Client: The target is a ferrous iron transporter FeoA-like domain-containing protein from Butyricicoccus, and this may be only one domain of it. Its sequence: MTCCKSSLSQMPAGQQAVIGRIEVPETLAERLTALGILEGTTVKCLGAGPLGDPVAYEVRRTVIALRRADCMGIEVC
The starting binder is a nanobody: DVQLQASGGGSVQAGGSLRLSCVASQNIDAFLALGWYRQVPGSQRERVALIVFDRTFIAGSVEGRFTISRDNAKNSIYLQMNNLKPEDSAVYYCRAMGSGSYWGQGTQVTVSS

Folding the sequences together gives this model.
Amino acid sequence: MTCCKSSLSQMPAGQQAVIGRIEVPETLAERLTALGILEGTTVKCLGAGPLGDPVAYEVRRTVIALRRADCMGIEVC
Amino acid sequence: DVQLQASGGGSVQAGGSLRLSCVASQNIDAFLALGWYRQVPGSQRERVALIVFDRTFIAGSVEGRFTISRDNAKNSIYLQMNNLKPEDSAVYYCRAMGSGSYWGQGTQVTVSS
Repeated sequence: MTCCKSSLSQMPAGQQAVIGRIEVPETLAERLTALGILEGTTVKCLGAGPLGDPVAYEVRRTVIALRRADCMGIEVC
Repeated sequence: DVQLQASGGGSVQAGGSLRLSCVASQNIDAFLALGWYRQVPGSQRERVALIVFDRTFIAGSVEGRFTISRDNAKNSIYLQMNNLKPEDSAVYYCRAMGSGSYWGQGTQVTVSS
């Protein structure tokens, strides 16, 4: 099924989405996998920090932070 | 190494209130997120409340009844639980999240009908 064209970096606070295609450098991809972020993973955007970056997400009952630049290659549906 | 010590649990009748406290061994404003989770035997721990940056998030099942807060000077996180119901009975754990994830030992809350 074709996923939406939105990226994780564009996700508004309060929204929940499903991770689609992940097109990021290998070292970042390994870190995302270690954090449990894979295609099919549900994430909820909790909003950006005071300076607008990083952005916090709830994933698998935990909270992580990712920089917007790192999220540009991560599709959401 | 971060240690979290939770307290304040106990037995209470439905409709009652309890306040849970969690004291951290180091400065809590260094963490990405602080929260309270609860667990009924045989289930996964579920998120009850979070503080992330300057925002709080409360699970829908307890919205309007539970409030999370913190006191950075005391390195403490609190969960105020009002209008308690039997389904709120669980072990409650505080948690600090950042580069690592740290759990308190848990404190039992039992609500009788």
What does the binder sit on?

Consultant: Mostly target strand residues: K44, L46, G47, A56, E58 and the run T62 to A65, with A48, G49 and R61 in loops. In the binder, CDR1 offers L32 and A33, CDR2 offers L50, V52, F53, R55 and F57, and CDR3 offers R95 and M97. Framework residues Y37, Q44 and R47 also take part, with R47 forming a salt bridge to target E58. Numbering simply runs along each chain. The structures and all effects on binding are computed, taken from how a structure prediction model scores the interface; nothing is measured.

Client: Take F53V with M97S. F53 in CDR2 lies against target A48, G49 and A56, and M97 in CDR3 against T62 and V63. True or false: this pair would boost the binder's affinity for the target.

Consultant: False; predicted affinity drops sharply, and the parent stays. The model settles on no reliable pose, so the new contacts can't be read. Both replacements trim nonpolar bulk, which may leave the surface poorly covered, but the pair doesn't show which matters more.

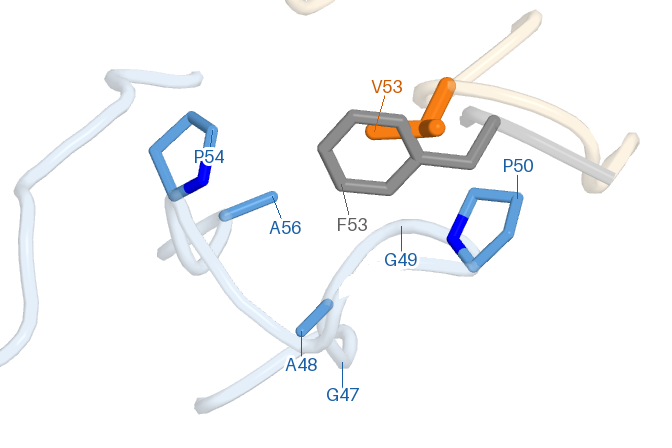
F53V, with the old side chain in gray, the new one in orange and target residues, including A48, G49 and A56, in blue. Throughout, dashed lines are the polar contacts of just the one model drawn; only those that persist from model to model count as bonds in the text.

Client: Next, L32Y in CDR1. L32 rests on target V63, I64 and A65. Does this replacement strengthen how the binder holds onto the target?

Consultant: Yes, binding is predicted to strengthen, and L32Y becomes the parent. Y32 keeps all three contacts and adds a hydrogen bond to the backbone of V63. A likely reason is that tyrosine's ring preserves the nonpolar contact while its hydroxyl satisfies a polar backbone group.

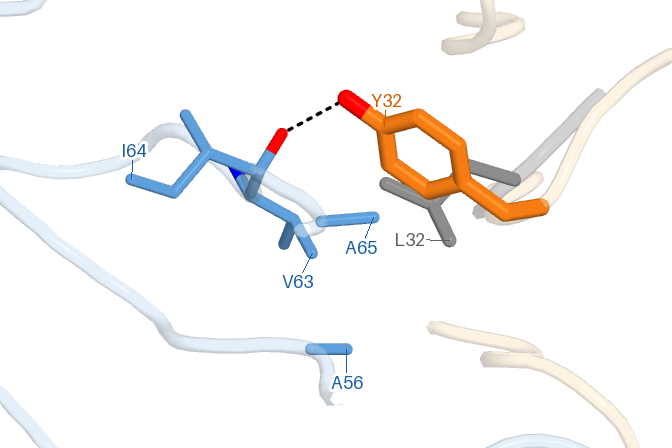
L32Y beside target V63, I64 and A65.

Client: Now Y32N with F53Y. Y32 has the contacts just described, and F53 covers target A48, G49, P54 and A56. Is the pair likely to be harmful to binding?

Consultant: Yes, very harmful, by the prediction, so the parent is kept. No trustworthy pose emerges to show what N32 or Y53 would touch. Asparagine lacks the aromatic ring that covered the V63 to A65 strand, which may contribute, though F53Y can't be cleared.

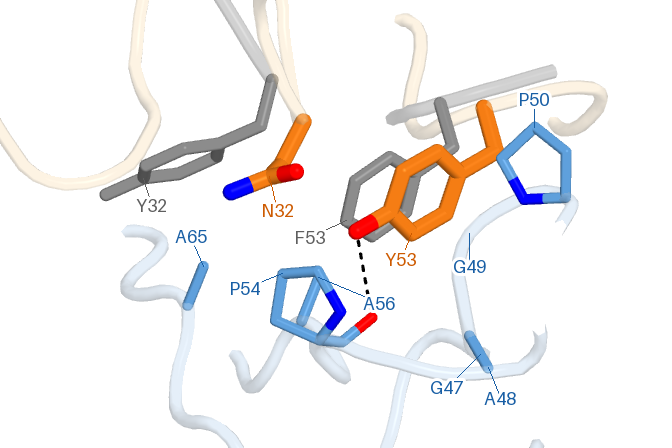
Y32N and F53Y, with target A48, G49, A56 and A65 among the residues drawn.

Client: Suppose Y32F and F53Y were introduced together, so that position 32 keeps its ring but loses the hydroxyl, and position 53 gains one. Y32 bonds to the V63 backbone and covers V63 to A65; F53 covers A48, G49, P54 and A56. What would happen to binding?

Consultant: It would probably weaken, so the parent is unchanged. F32 still covers V63, I64 and A65 and adds A56, but has no hydrogen bond. Y53 touches G47, A48, G49 and A56 and bonds to the backbone of P54. Elsewhere, A33 loses V63 and Y37 loses its bond to the R61 backbone. The new bond at 53 apparently doesn't make up for the losses, though the two replacements can't be separated.

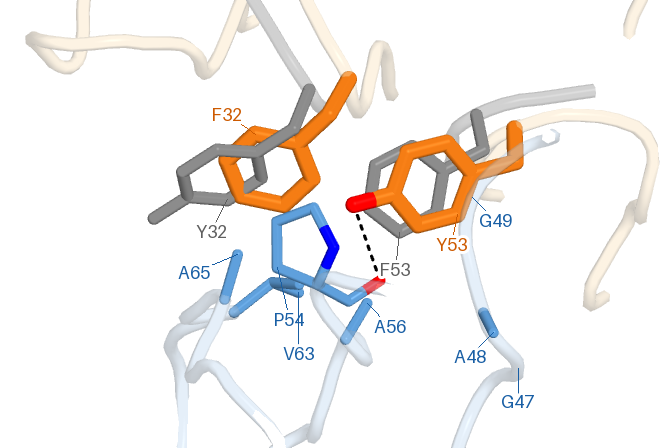
Y32F and F53Y near target V63, A65, A48 and P54.

Client: R55N, alone in CDR2. R55 lies along target G47 and bonds to the backbone of A48. Does it help or hurt?

Consultant: It is predicted to hurt, and the parent holds. N55 has only a marginal contact with L46. Asparagine is shorter and uncharged, so it probably can't reach what the arginine reached.

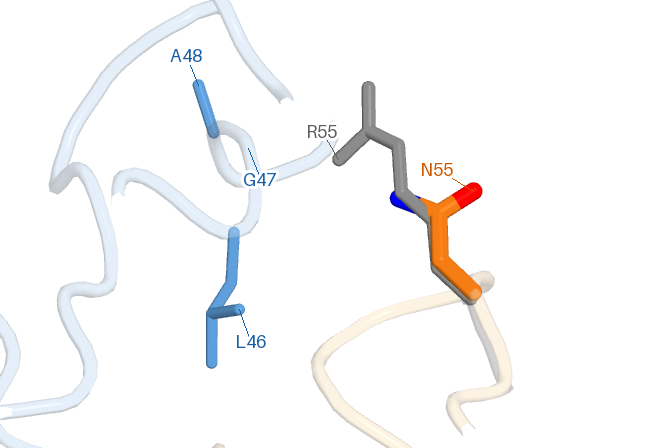
R55N near target L46, G47 and A48.

Client: F57Y with R95L. F57 in CDR2 covers target L46. R95 in CDR3 packs against T62, and hydrogen-bonds to it and to the R61 backbone. True or false: this pair would boost affinity.

Consultant: False; affinity is predicted to fall a long way, and the parent remains. The pose is too uncertain to list new contacts. Leucine can't form the side-chain hydrogen bonds R95 made, a plausible cause, but F57Y came along and its own effect stays open.

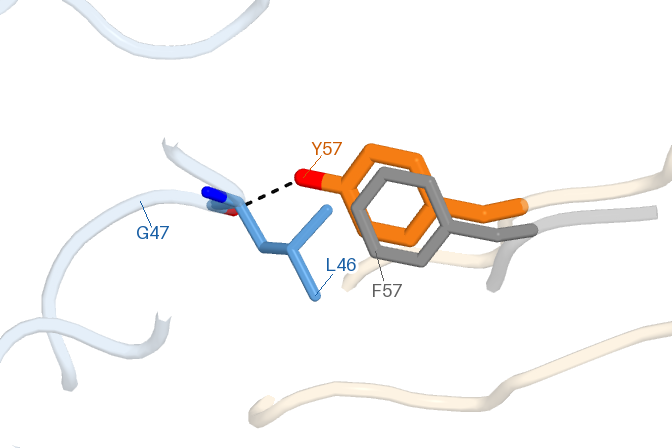
F57Y near target L46 and G47.

Client: D54F with M97T. D54 in CDR2 has no steady contact with the target, while M97 now packs on V63 only. Does the pair strengthen the hold?

Consultant: No, predicted binding gets much weaker, and the parent stays. F54 does find target P50, but T97 only grazes V63. Y32 gains a bond to the A65 backbone, while Y37 loses its bond to the R61 backbone. Threonine's smaller side chain probably covers V63 less well, though D54F may share the blame.

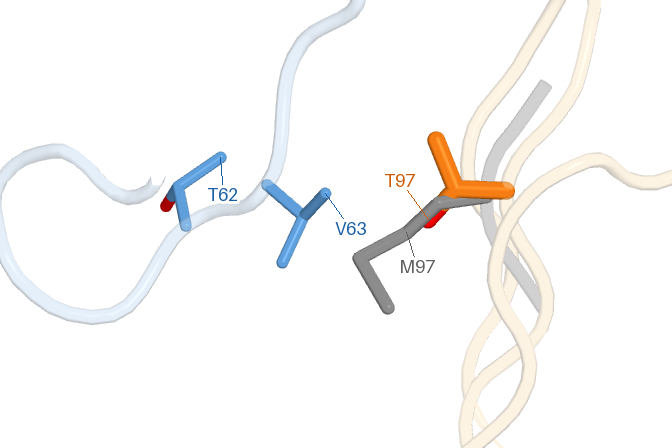
M97T near target T62 and V63.

Client: I58Y with M97W. I58, at the end of CDR2, has no steady target contact, and M97 packs on V63. Is this pair likely to be harmful?

Consultant: No, likely beneficial, and the pair becomes the parent. W97 packs on V63 and hydrogen-bonds to T62 and to the V63 backbone. Y58 still touches nothing steadily. L50 regains V63 and F53 adds G47, while Y32 loses its bond to the V63 backbone and A33 loses V63. Tryptophan combines a broad aromatic face with a polar group, which may suit this spot; what I58Y adds is unresolved.

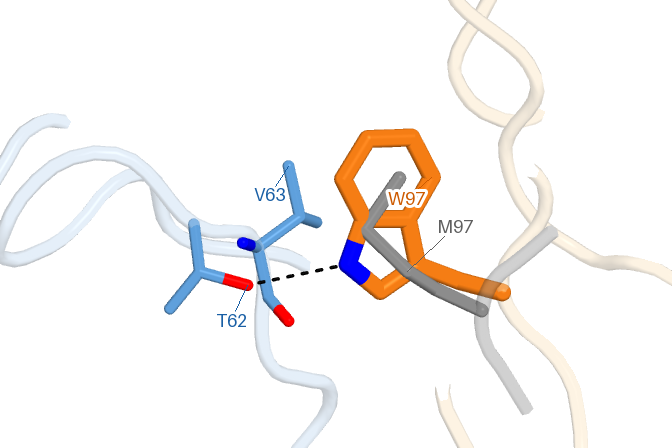
M97W near target T62 and V63.

Client: Suppose L50Q and R55K were introduced. L50 packs on target V63; R55 now has only light contact with A13, L46 and G47. What would happen to binding?

Consultant: It would probably weaken severely, so the parent is kept. Q50 makes only faint contact with L46, E58 and V63, and K55 little more with L46 and G47. F53 also loses G47, although Y32 regains its bond to the V63 backbone. A polar side chain replacing leucine beside V63 is a likely problem, but R55K isn't tested separately.

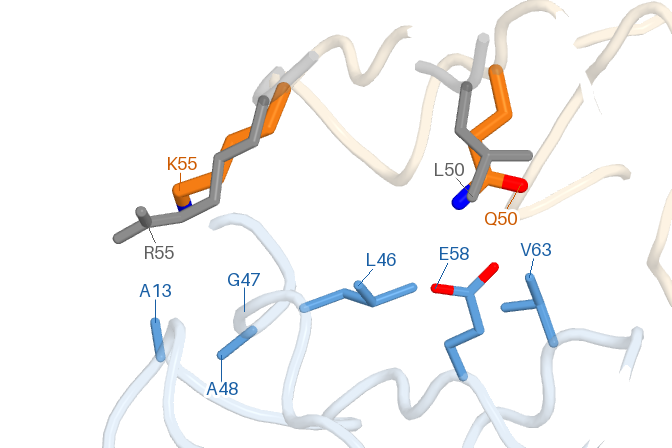
L50Q and R55K, with target L46, G47, E58 and V63 among the residues drawn.

Client: R95N, on its own. R95 hydrogen-bonds to target T62 and to the backbone of R61. Does it help or hurt?

Consultant: It hurts badly, according to the prediction, and the parent stands. N95 has no steady contact, and the whole pose shifts: Y37 and Q44 both lose their holds on R61. Asparagine is polar too, so polarity alone seems insufficient; arginine's greater length probably matters.

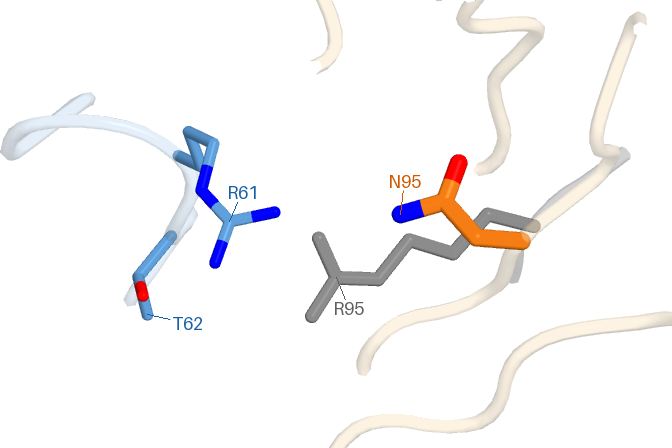
R95N near target R61 and T62.

Client: Y32F with F53I. Y32 packs on V63, I64 and A65 and now bonds to the A65 backbone; F53 covers G47, A48 and G49. True or false: the pair would boost affinity.

Consultant: False; a large loss of affinity is predicted, and the parent is retained. The modelled pose isn't dependable enough to give new contacts. One replacement removes a hydroxyl and the other an aromatic ring, and either loss could contribute.

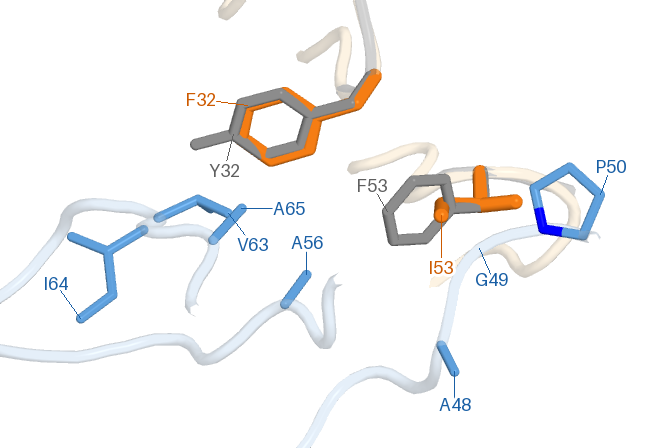
Y32F and F53I laid onto the parent's pose, near target A48, G49, V63 and A65.

Client: V52A with F57Y. Both old residues, in CDR2, pack on target L46. Does this pair strengthen the hold?

Consultant: Yes, stronger binding is predicted, and this variant becomes the parent. A52 still touches L46. Y57 covers K44 as well as L46 and hydrogen-bonds to the L46 backbone. Y32 also gains A56, and L50 gains L46. Tyrosine's added hydroxyl offers a likely explanation, but the share due to V52A is unknown.

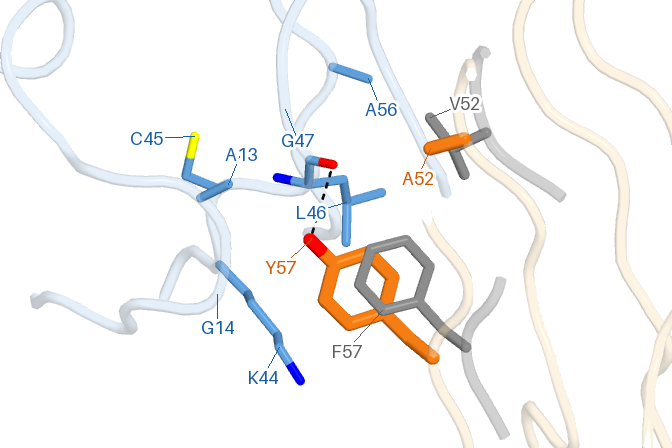
V52A and F57Y near target K44 and L46.

Client: L50E, alone. L50 now packs on target L46, E58 and V63. Is it likely to be harmful?

Consultant: Yes, predicted to be highly harmful, so the parent is unchanged. The model gives no firm pose for E50. A negative charge placed among nonpolar L46 and V63 and the like-charged E58 is probably a poor match.

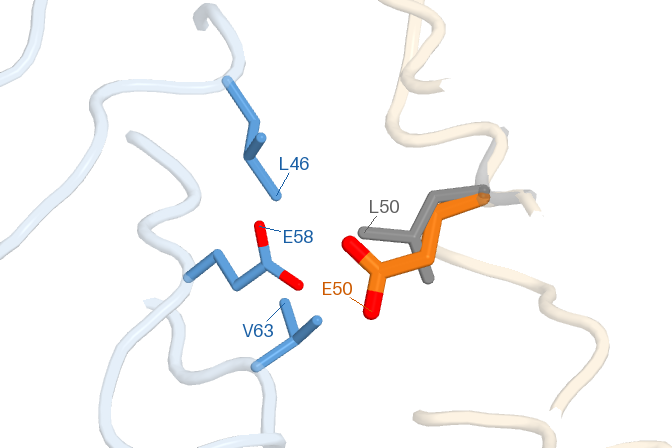
L50E laid onto the parent's pose, near target L46, E58 and V63.

Client: Suppose Y32M and Y57R were introduced. Y32 packs on A56, I64 and A65 and bonds to the A65 backbone; Y57 packs on K44 and L46 and bonds to the L46 backbone. What would happen?

Consultant: Binding would probably weaken greatly, and the parent remains. Neither new side chain can be placed with confidence. Arginine would bring positive charge near target K44, a possible source of repulsion, yet losing the Y32 ring and hydroxyl could matter as much.

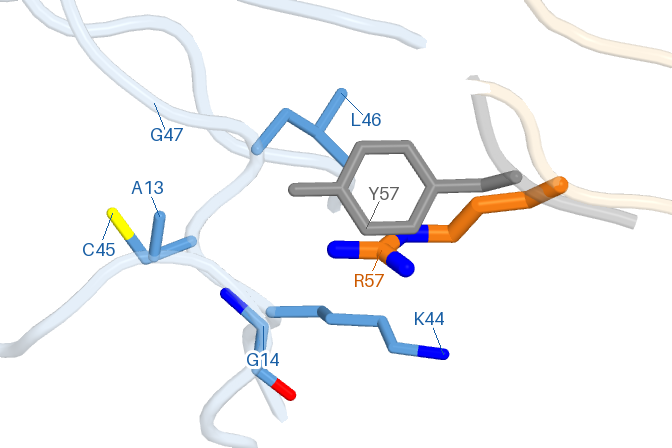
Y57R, with target K44, L46 and G47 among the residues drawn.

Client: W97I, alone. W97 packs on target T62 and V63 and hydrogen-bonds to T62 and to the V63 backbone. Does it help or hurt?

Consultant: It likely hurts, and the parent is kept. I97 still packs on V63 but makes neither hydrogen bond and no longer covers T62. Y37 also loses its bond to the R61 backbone, and L50 its contact with L46. Isoleucine is nonpolar but smaller and without a polar group, which fits the decline.

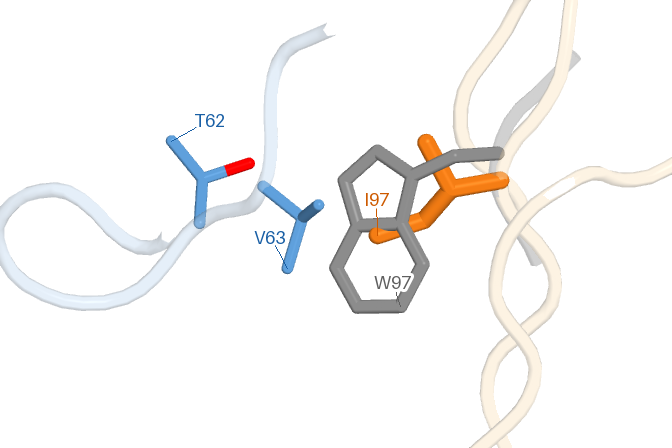
W97I near target T62 and V63.

Client: Y57L, alone. Y57 packs on target K44 and L46 and bonds to the L46 backbone. True or false: it would boost affinity.

Consultant: False; affinity is predicted to go down, and the parent stays. L57 keeps only K44. L50 loses L46 too, while Y32 gains a bond to the V63 backbone. Leucine has no hydroxyl to replace the lost hydrogen bond, a probable factor.

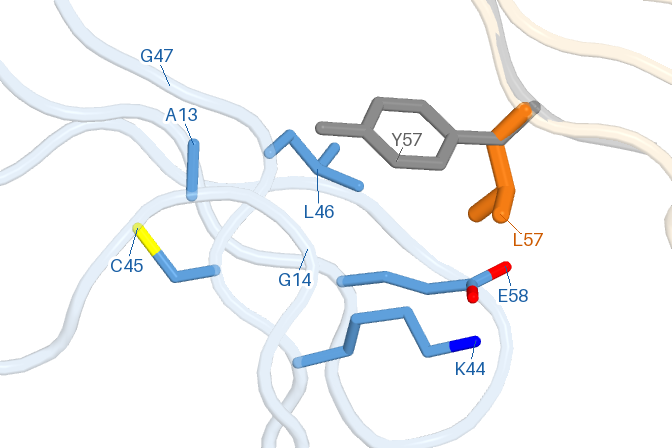
Y57L, with target K44, L46 and E58 among the residues drawn.

Client: F53Q, alone. F53 covers target G47, A48, G49, P54 and A56. Does it strengthen the hold?

Consultant: No, the prediction is much weaker binding, and the parent holds. Q53 keeps A48 and G49 but loses G47, P54 and A56. A polar, non-aromatic side chain is probably a poor substitute on this largely nonpolar patch.

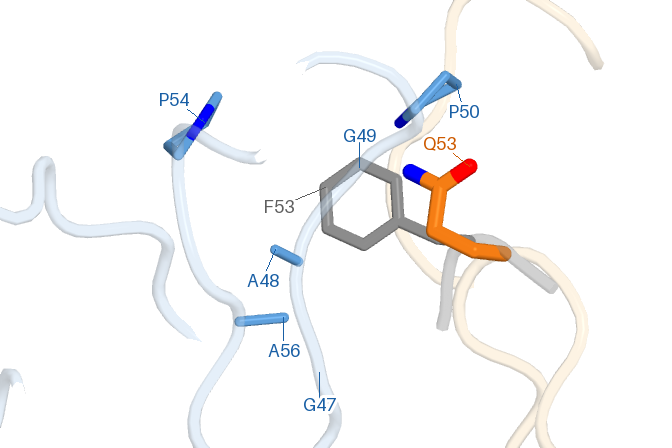
F53Q, with target G47, A48, G49, P54 and A56 among the residues drawn.

Client: Y32A with F53Y. Y32 covers A56, I64 and A65 and bonds to the A65 backbone; F53 has the five contacts just listed. Is the pair likely to be harmful?

Consultant: Yes, likely very harmful, so the parent is not replaced. A32 barely reaches A56 and A65, and Y53 keeps G47, A48 and G49 but not P54 or A56. Alanine's small size probably explains the thin contact at 32; the effect of F53Y remains tied to its partner.

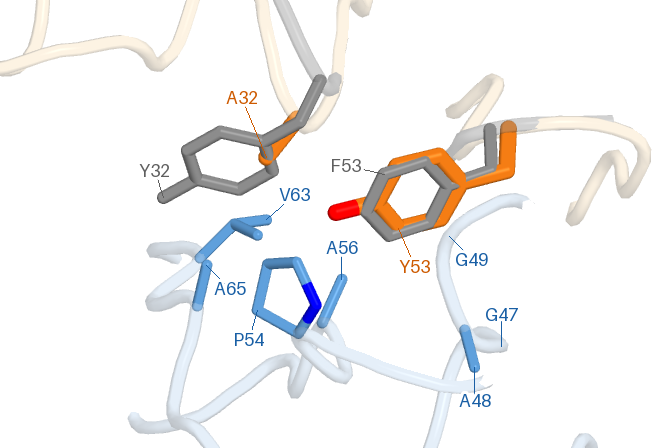
Y32A and F53Y near target A48, P54, A56 and A65.

Client: Which design ends up best?

Consultant: The parent carrying L32Y, V52A, F57Y, I58Y and M97W, predicted to bind far better than the start. Whether it binds in reality is unknown.
Final sequence: DVQLQASGGGSVQAGGSLRLSCVASQNIDAFYALGWYRQVPGSQRERVALIAFDRTYYAGSVEGRFTISRDNAKNSIYLQMNNLKPEDSAVYYCRAWGSGSYWGQGTQVTVSS

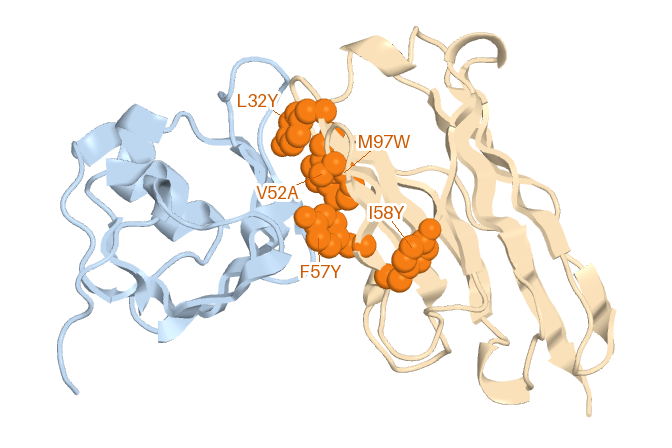
The whole final complex, target in pale blue and binder in pale orange, with the side chains that differ from the start as orange spheres.

Client: So what does this target want from a binder?

Consultant: The predictions favor aromatic side chains that can also hydrogen-bond at three positions. Tyrosine at 32 covers the A56, I64 and A65 area, and was favored over leucine when tested alone. Tyrosine at 57 serves K44 and L46, and leucine there is weaker. Tryptophan at 97 serves T62 and V63, and isoleucine there is weaker.

Position 53 favors phenylalanine against G47 to G49, P54 and A56. Glutamine alone is strongly disfavored; valine, isoleucine and tyrosine appear only in losing pairs, so their own effects are less certain. Position 50 favors a nonpolar leucine near L46, E58 and V63: glutamate is strongly disfavored, and glutamine fared badly alongside R55K.

Keep arginine at 95, where its hydrogen bonds to T62 and the R61 backbone accompany a stable pose; asparagine costs a great deal. Arginine at 55 is favored over asparagine, though its contacts vary from one parent to the next. V52A and I58Y came in with stronger-looking partners, so their value is unproven. Above all, avoid charge or lost bulk where the binder covers nonpolar surface, and avoid giving up side chains that hydrogen-bond to the target's backbone.